# Shaping a minibinder against a Flavobacterium glyoxalase-family protein

The target is a glyoxalase/fosfomycin resistance/dioxygenase domain-containing protein from Flavobacterium, or possibly one domain of it. Its site consists mostly of strands, which offer backbone hydrogen bonds beside hydrophobic side chains and a few acidic ones.

Target sequence: MKISFGLYCSNLQSSFDFYQKVFNLENEDLSKSKGFLVPIGSDFELKISSSKKPQDDGTIEINEADIKEAYDRFLKNQLPETSESDPEKMECGTFSGPWEYPGGLALFLKDPDNHSLFFIEW

Starting 76-residue minibinder: DERYSFQDVYVTSDEPPDLDEVAEAVARGLRLIRGDDYRITRSGNVATLESEDSIAEVFIDDDGDALANLEVRREQ

Structure prediction before any mutation:
Amino acid sequence: MKISFGLYCSNLQSSFDFYQKVFNLENEDLSKSKGFLVPIGSDFELKISSSKKPQDDGTIEINEADIKEAYDRFLKNQLPETSESDPEKMECGTFSGPWEYPGGLALFLKDPDNHSLFFIEW
Amino acid sequence: DERYSFQDVYVTSDEPPDLDEVAEAVARGLRLIRGDDYRITRSGNVATLESEDSIAEVFIDDDGDALANLEVRREQ
Repeated sequence: MKISFGLYCSNLQSSFDFYQKVFNLENEDLSKSKGFLVPIGSDFELKISSSKKPQDDGTIEINEADIKEAYDRFLKNQLPETSESDPEKMECGTFSGPWEYPGGLALFLKDPDNHSLFFIEW
Repeated sequence: DERYSFQDVYVTSDEPPDLDEVAEAVARGLRLIRGDDYRITRSGNVATLESEDSIAEVFIDDDGDALANLEVRREQ
């Protein structure tokens, strides 16, 4: 059984470029597509689809992350970095961190449509 | 109200979906992507998943497809 959770984006290529850098997605020709998939587990995926009016304020937590590996990947893929520590104030299309919390580390991300992603290692 | 839902929740299986099994799988998925624990209650042909700030309804439609709608509240 596989469960796909839908998110909407306003520009498919911009959203794909962002998620490709975050998750090392394979190159894909989107000229004939209405969406793309992001694997987030063996049974789970995100389905990103274009919409004229995407929903706001989605939050996605990726638990059990390897924060050092993820941070190195974001830098290697040239994902834009910000020093903003407040996820609600982050510029779209950027990441920040790693941030230290009692018991863990986190990376904060904001996608092109203002959806927040948190990578969390405890 | 600043609410939204995931209307494109798809279940892919080699067998006809079972509502209780789908509801448990959706709850596991929501815990992964939202970080919340969900309580599951069932009334008739609808399973309701509820967390502190969100509610999801899971049901099997007339065509036999499993669907879920999610509403998330935020304080103003």

The binder's first strand pairs with the target's backbone at Lys2 and Ser4, while its first helix rests on target Ile3, Phe5 and Phe44. Every structure and binding effect described here is computed, not measured. Each mutant is built from and compared with the incumbent, the best design so far, and mutations always refer to the binder.

## 1. Tyr10Phe, Glu21Asp and Ala25Val

Binder Tyr10 pairs with target Ser4 and leans on target Lys47, Glu21 grazes target Met1, and Ala25 rests on target Ile3. How is predicted binding affected by Tyr10Phe, Glu21Asp and Ala25Val?

Negatively, so the incumbent stays. No reliable pose emerges to explain why. Branched valine may fit the helix poorly, but the three effects cannot be separated.

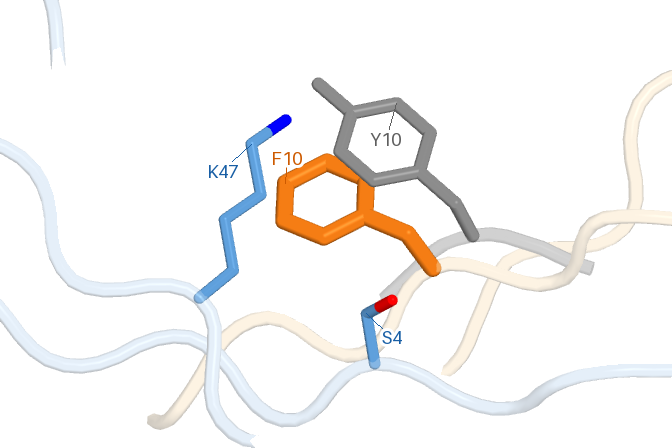
Tyr10Phe beside target Ser4 and Lys47, with the old side chain gray, the new one orange and target residues blue. These views use one predicted model apiece and draw its polar contacts as dashes; some don't hold up in repeat predictions, and the text doesn't count them.

## 2. Tyr4His

Tyr4, on the binder's first strand, only brushes target Asp57. Would swapping the incumbent for the Tyr4His mutant improve predicted binding?

No, it's a lateral change and is not kept. Histidine finds no lasting contact, suggesting that this position contributes little.

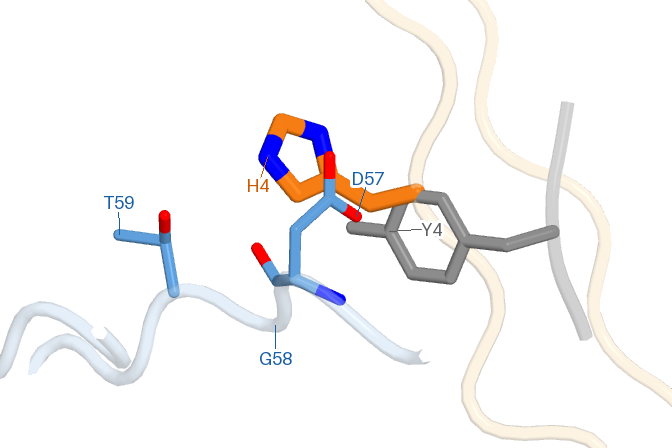
Tyr4His near target Asp57, Gly58 and Thr59, with the old binder overlaid on the new pose.

## 3. Arg28Tyr, Leu32Trp and Ile33Arg

On the binder's helix, Arg28 skims target Phe44 and Leu32 packs against it. Ile33 touches target Phe5 and shares a backbone hydrogen bond with target Glu61. Are Arg28Tyr, Leu32Trp and Ile33Arg a good idea or a bad one?

A bad one: predicted binding drops, and the incumbent stays. The mutant cannot be placed with confidence. Added bulk or charge against a hydrophobic patch may be responsible.

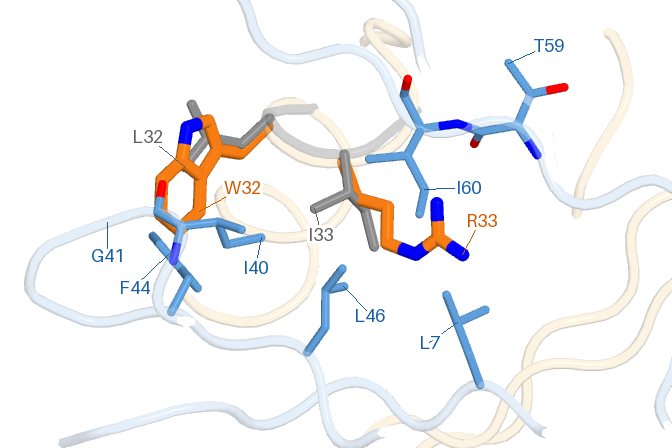
Ile33Arg and Leu32Trp overlaid on the earlier pose, near target Ile40, Phe44 and Ile60.

## 4. Arg28Val, Gly35Arg and Arg74Lys

Binder Arg28 grazes target Phe44. In the binder's loops, Gly35 brushes target Glu61 and Asn63, and Arg74 forms a salt bridge with target Asp57. Would Arg28Val, Gly35Arg and Arg74Lys strengthen the grip?

No, computed binding stays roughly where it was, and none is kept. Val28 packs against target Phe44, and Arg35 reaches target Thr59 and bridges to target Glu61, but Lys74 loses the old salt bridge. Gains and losses may cancel.

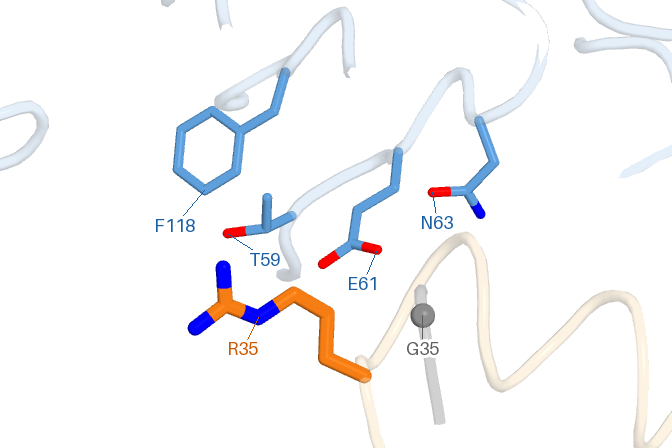
Gly35Arg with target Thr59, Glu61, Asn63 and Phe118.

## 5. Ser5Pro

Ser5, on the binder's first strand, has no stable target contact. What does Ser5Pro do to predicted binding?

Very little, so the incumbent stays. Pro5 meets target Leu7 and Gly58, and binder Phe6 now touches target Phe5, Leu46 and Ile60. Binder Arg74 loses its salt bridge, perhaps offsetting that packing.

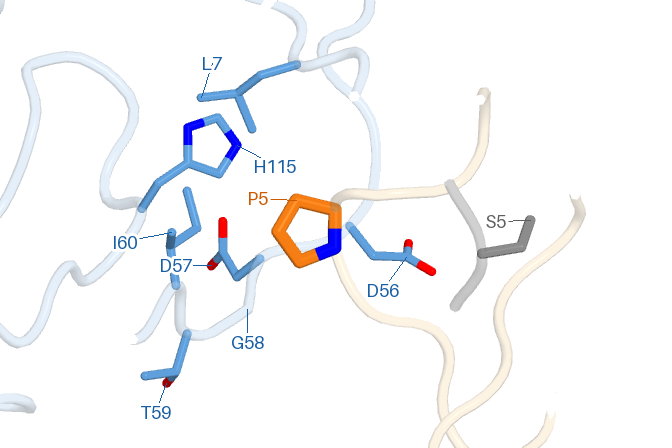
Ser5Pro near target Leu7, Asp57 and Gly58, with the old binder overlaid on the new pose.

## 6. Ala25Gln

Ala25 points from the binder's helix onto target Ile3. Would the Ala25Gln mutant improve on the incumbent?

Yes, it's a predicted improvement and becomes the incumbent. Glutamine keeps that contact and also reaches target Met1. Its longer side chain probably covers hydrophobic surface beyond alanine's reach, while its amide can stay near water.

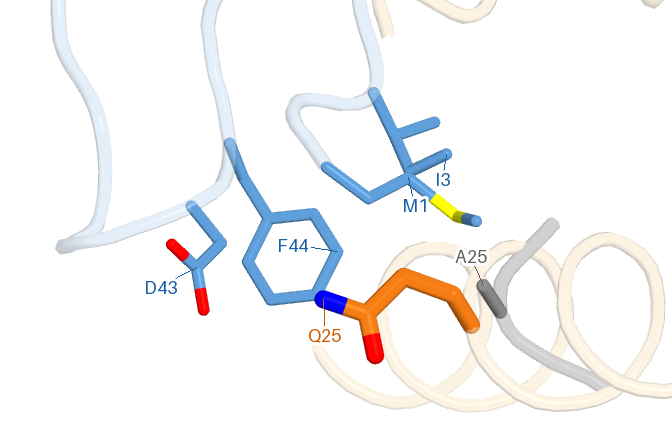
Ala25Gln with target Met1, Ile3, Asp43 and Phe44.

## 7. Ser5Arg, Asp8Val and Ile33Arg

In this incumbent, Ser5 hydrogen-bonds to target Asp57, and Asp8 to target Gly6 and Tyr8. Binder Ile33 sits against target Phe5 and Ile60 and bonds to target Glu61. Ser5Arg, Asp8Val and Ile33Arg: good idea or bad?

Bad; predicted binding drops sharply, and the mutant is discarded with no dependable pose. Valine has no side-chain hydrogen bonding to offer, and Arg33 again brings charge to a greasy surface, though neither possible cause is isolated.

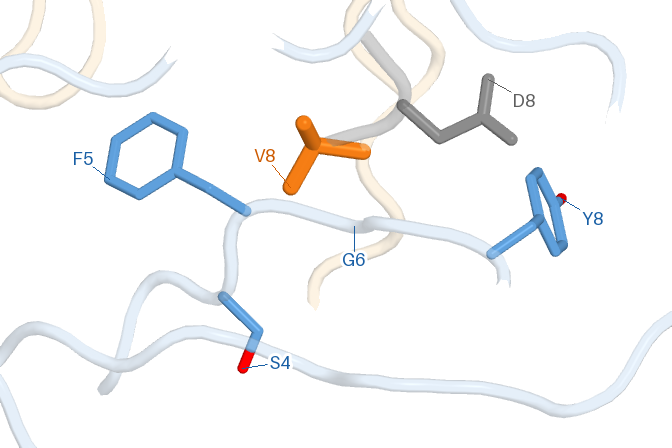
Asp8Val overlaid on the earlier pose, near target Ser4, Phe5, Gly6 and Tyr8.

## 8. Tyr10Phe

Binder Tyr10 pairs with the backbone of target Ser4 and lies against target Ser4 and Lys47. Would Tyr10Phe alone tighten the hold?

No, modelled binding stays about level, and tyrosine remains. Phenylalanine makes the same contacts, so the hydroxyl appears dispensable.

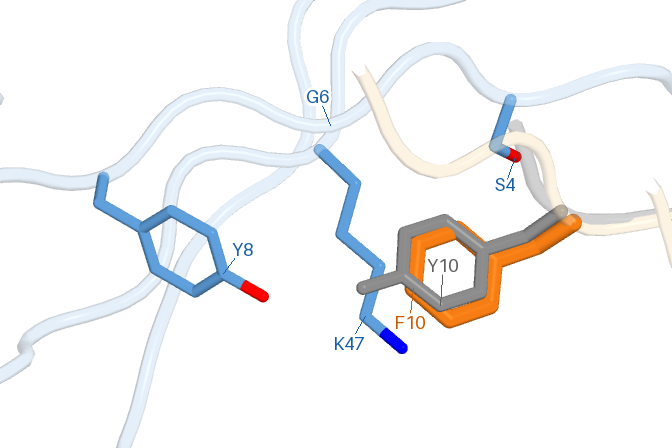
Tyr10Phe with target Ser4, Gly6, Tyr8 and Lys47.

## 9. Leu32Thr

Leu32, on the binder's helix, touches target Phe44 and hydrogen-bonds through its backbone to target Asn63. How is predicted binding affected by Leu32Thr?

Negatively, so leucine stays. Threonine still contacts both residues, although the backbone-to-backbone bond with target Asn63 disappears. Being smaller, more polar and less suited to helices, it probably covers the aromatic ring less well.

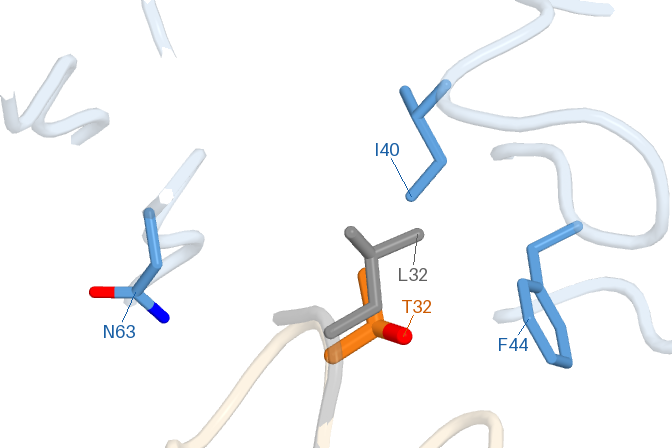
Leu32Thr with target Ile40, Phe44 and Asn63.

## 10. Gly29Met

Gly29, in the same binder helix, lightly touches target Phe5 and Phe44. Would trading the incumbent for Gly29Met improve binding?

No, it's a large predicted setback, and glycine stays. The mutant has no trustworthy pose. The helix likely lies so close to the target's rings that methionine has no room, so a light contact need not mean an empty pocket.

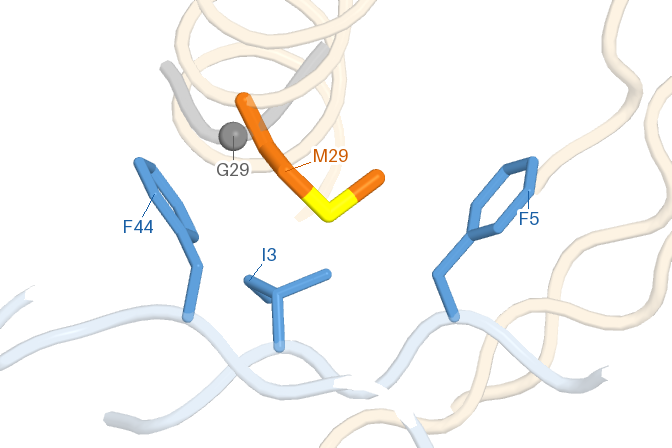
Gly29Met with target Ile3, Phe5 and Phe44.

## 11. Val9Ile

Val9, on the binder's pairing strand, rests against target Phe5. Is Val9Ile a good idea or a bad one for binding?

A good one: predicted affinity rises, making this the incumbent. Isoleucine touches the same ring, and its extra carbon plausibly fills the space more snugly. The gain comes even though binder Leu32 loses its backbone-to-backbone bond with target Asn63, which suggests that this bond is not essential.

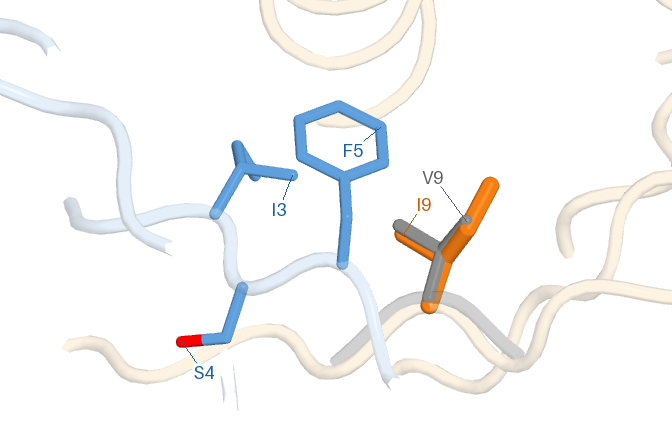
Val9Ile with target Ile3, Ser4 and Phe5.

## 12. Ser5Thr, Gln7Tyr and Glu75Pro

On the binder's strand, Ser5 now only grazes target Asp57, and Gln7 touches target Phe5. Glu75, in a binder loop, has no steady partner. Would Ser5Thr, Gln7Tyr and Glu75Pro strengthen the grip?

Yes, predicted binding strengthens, and all three carry forward. Thr5 packs against target Asp57 and hydrogen-bonds to it. Tyr7 lies on target Leu7 and Gly58 and bonds to the backbone of target Thr59, a setting suited to a ring with a polar tip. The strand mutations are the likelier contributors, but their shares are unknown, and Pro75 still makes no lasting contact.

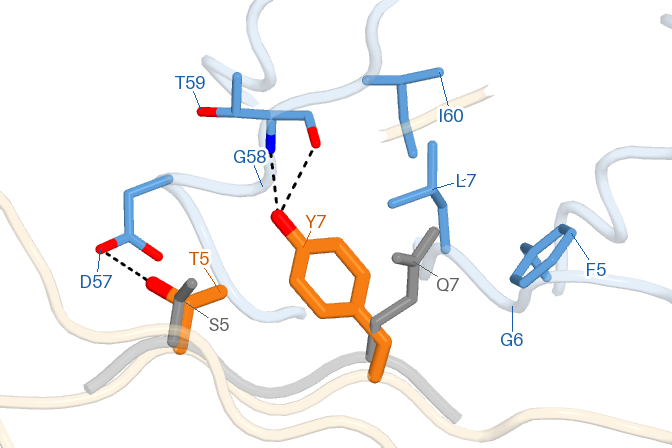
Gln7Tyr and Ser5Thr with target Leu7, Asp57, Gly58 and Thr59.

## 13. Tyr10Leu, Gln25Trp and Ile33Phe

Binder Tyr10 covers target Ser4 and Lys47, and Ile33 covers target Phe5 and Ile60. Binder Gln25 touches target Met1, Ile3 and Phe44 and bonds to target Asp43. How does predicted binding respond to Tyr10Leu, Gln25Trp and Ile33Phe?

Very negatively, so the incumbent stays. Leu10 keeps the backbone bond but loses its packing, and Trp25 touches target Asp43 without the hydrogen bond. Phe33 adds target Leu46, while binder Leu32 leaves target Ile40. Lost strand packing or a crowded helix could explain the fall.

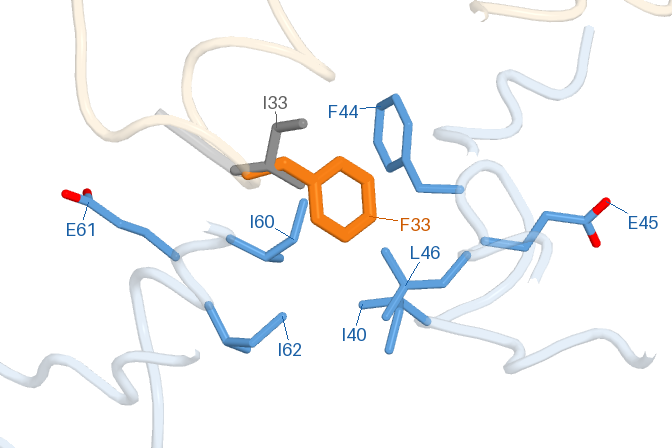
Ile33Phe with target Ile40, Phe44, Leu46 and Ile60.

## 14. Tyr10Phe, Asp63Glu and Glu71Leu

Binder Tyr10 still lies on target Ser4 and Lys47. Binder Asp63, in a loop, and Glu71, on the fifth strand, have no stable target contacts. Would adopting Tyr10Phe, Asp63Glu and Glu71Leu improve the design?

Yes, it's a computed improvement and the new incumbent. The contacts are unchanged and don't explain it. Since Tyr10Phe alone is neutral in an earlier incumbent, the other mutations may help indirectly, perhaps through the binder's fold.

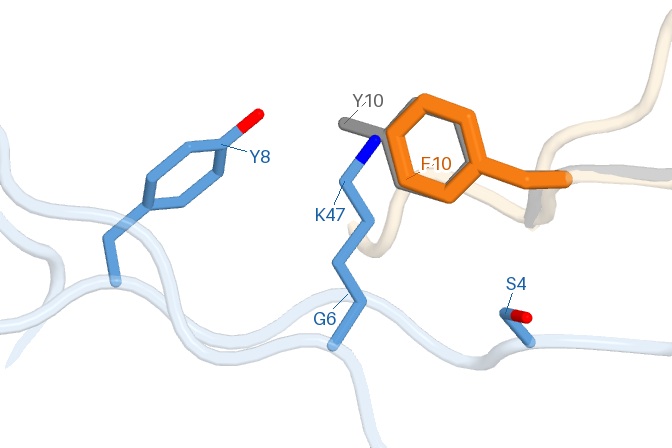
Tyr10Phe beside target Ser4, Gly6, Tyr8 and Lys47.

## 15. Tyr7Gln, Arg28Ile and Leu30Met

Binder Tyr7 engages target Leu7, Gly58 and Thr59. On the helix, Arg28 rests on target Phe44 and Leu30 on target Phe5. Tyr7Gln, Arg28Ile and Leu30Met: good idea or bad?

Bad; predicted binding falls steeply, and none is kept. Ile28 and Met30 retain their partners, but Gln7 merely skims the target. Binder Thr5 and Phe6 lose their hydrogen bonds, and Gln25 leaves target Phe44. Removing tyrosine may loosen this end of the strand, though the helix mutations could contribute.

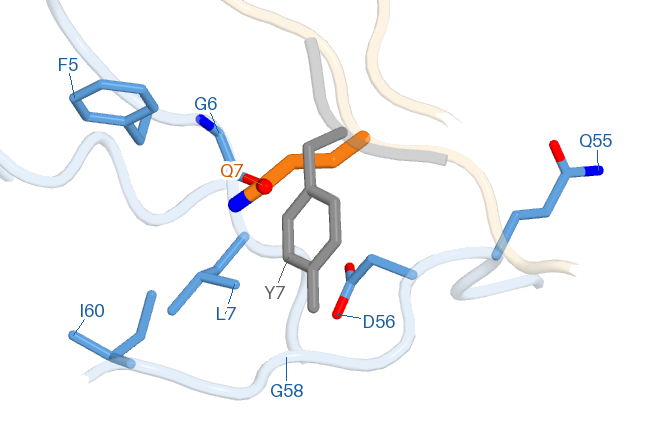
Tyr7Gln with target Phe5, Gly6, Leu7, Gly58 and Ile60.

## 16. Asp8His, Arg28Leu and Ile33Tyr

Binder Asp8 bonds to target Gly6 and Tyr8, Arg28 touches target Phe44, and Ile33 sits on target Phe5 and Ile60. Would Asp8His, Arg28Leu and Ile33Tyr firm up the grip?

No, the modelled grip weakens greatly, and the incumbent stays. His8 and Leu28 preserve their contacts, while Tyr33 trades target Ile60 for target Ile40, Phe44 and Ile62. Binder Phe6 and Tyr7 lose hydrogen bonds, and Val26 leaves target Ile3. The larger ring may shift the whole binder.

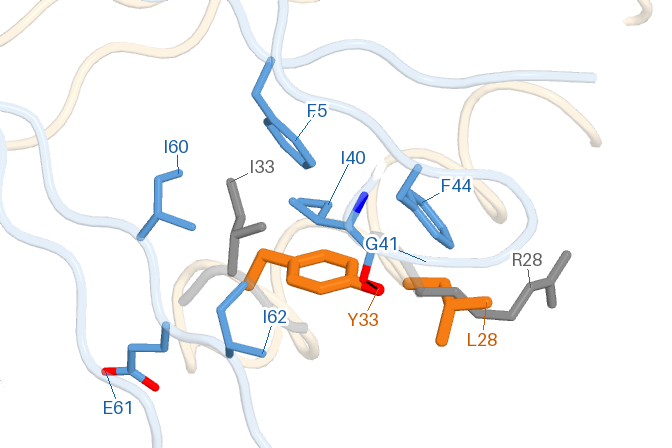
Ile33Tyr and Arg28Leu with target Phe5, Ile40, Phe44 and Ile62.

## 17. Thr5Pro, Glu15Arg and Gln25Lys

Binder Thr5 bonds to target Asp57, loop residue Glu15 has no steady partner, and Gln25 covers target Met1, Ile3 and Phe44. How is predicted binding affected by Thr5Pro, Glu15Arg and Gln25Lys?

Very negatively, so the mutant is dropped. Lys25 gains a salt bridge with target Asp43, and binder Phe6 and Glu21 gain packing. However, neither Pro5 nor Arg15 holds the target, and Tyr7 leaves target Gly58. Proline, tolerated earlier in place of a disengaged serine, may cost more when it removes threonine's hydrogen bond.

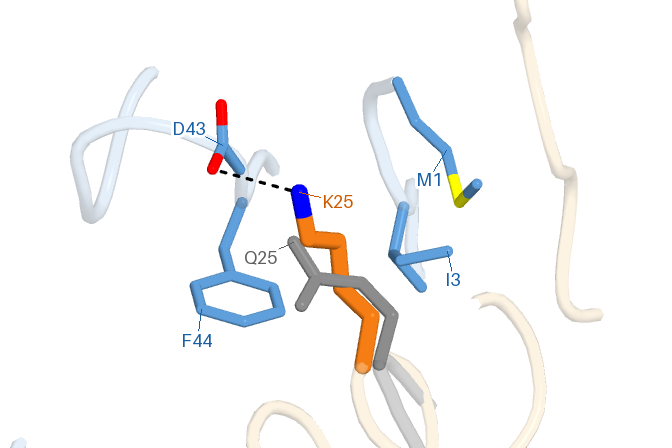
Gln25Lys with target Met1, Ile3, Asp43 and Phe44.

## 18. Pro17Phe

Pro17, in a binder loop, just brushes target Met1. Would switching to Pro17Phe improve on the incumbent?

No, the prediction is a sideways move, and proline stays. Phenylalanine also only brushes that methionine, probably too lightly to matter, although binder Ser13 now packs against it.

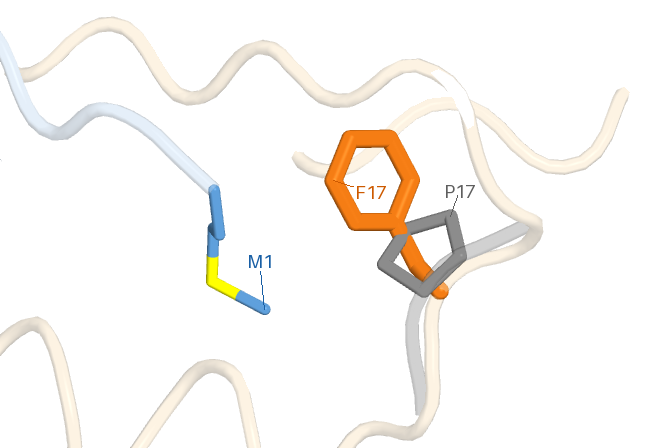
Pro17Phe with target Met1.

## 19. Ser13Leu

Ser13, in the loop after the binder's first strand, has no lasting target contact in the incumbent. Is Ser13Leu a good idea or a bad one?

A bad one: predicted binding drops sharply, and serine stays. Leucine gains packing with target Met1, so the contacts don't explain the loss. The loop may need a small or polar residue to keep its shape.

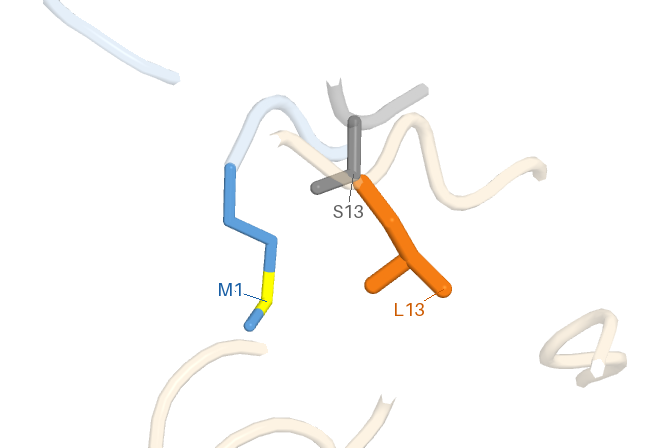
Ser13Leu with target Met1.

## What the target wants from a binder

The best design is mutant 14, predicted to bind far better than the start and with a confidently modelled interface. It carries Ser5Thr, Gln7Tyr, Val9Ile, Tyr10Phe, Ala25Gln, Asp63Glu, Glu71Leu and Glu75Pro.

Final sequence: DERYTFYDIFVTSDEPPDLDEVAEQVARGLRLIRGDDYRITRSGNVATLESEDSIAEVFIDDEGDALANLLVRRPQ

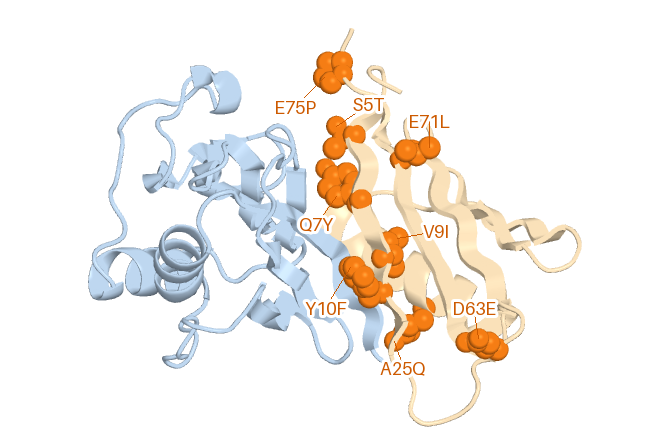
The final complex, with the target pale blue, the binder pale orange and side chains that differ from the start as orange spheres.

The predictions favor a binder strand whose positions 8, 10 and 12 pair with the backbone of target Gly6, Ser4 and Lys2. Along it, they favor isoleucine at 9 against target Phe5 and accept either tyrosine or phenylalanine at 10. Grouped mutations also point to threonine at 5, bonding to target Asp57, and tyrosine at 7, reaching target Leu7, Gly58 and Thr59.

On the binder's helix, the predictions favor a close fit over target Met1, Ile3, Phe5, Phe44 and Ile60. That means glutamine at 25, tiny glycine at 29, and aliphatic side chains such as Val26, Leu30, Leu32 and Ile33.

They disfavor methionine at binder position 29, threonine at 32 and leucine at 13. Every mutant with a charged or aromatic residue at 33 also fares worse, though always alongside other mutations. A new contact or salt bridge does not reliably raise predicted affinity, and the favored designs keep both strand and helix seated.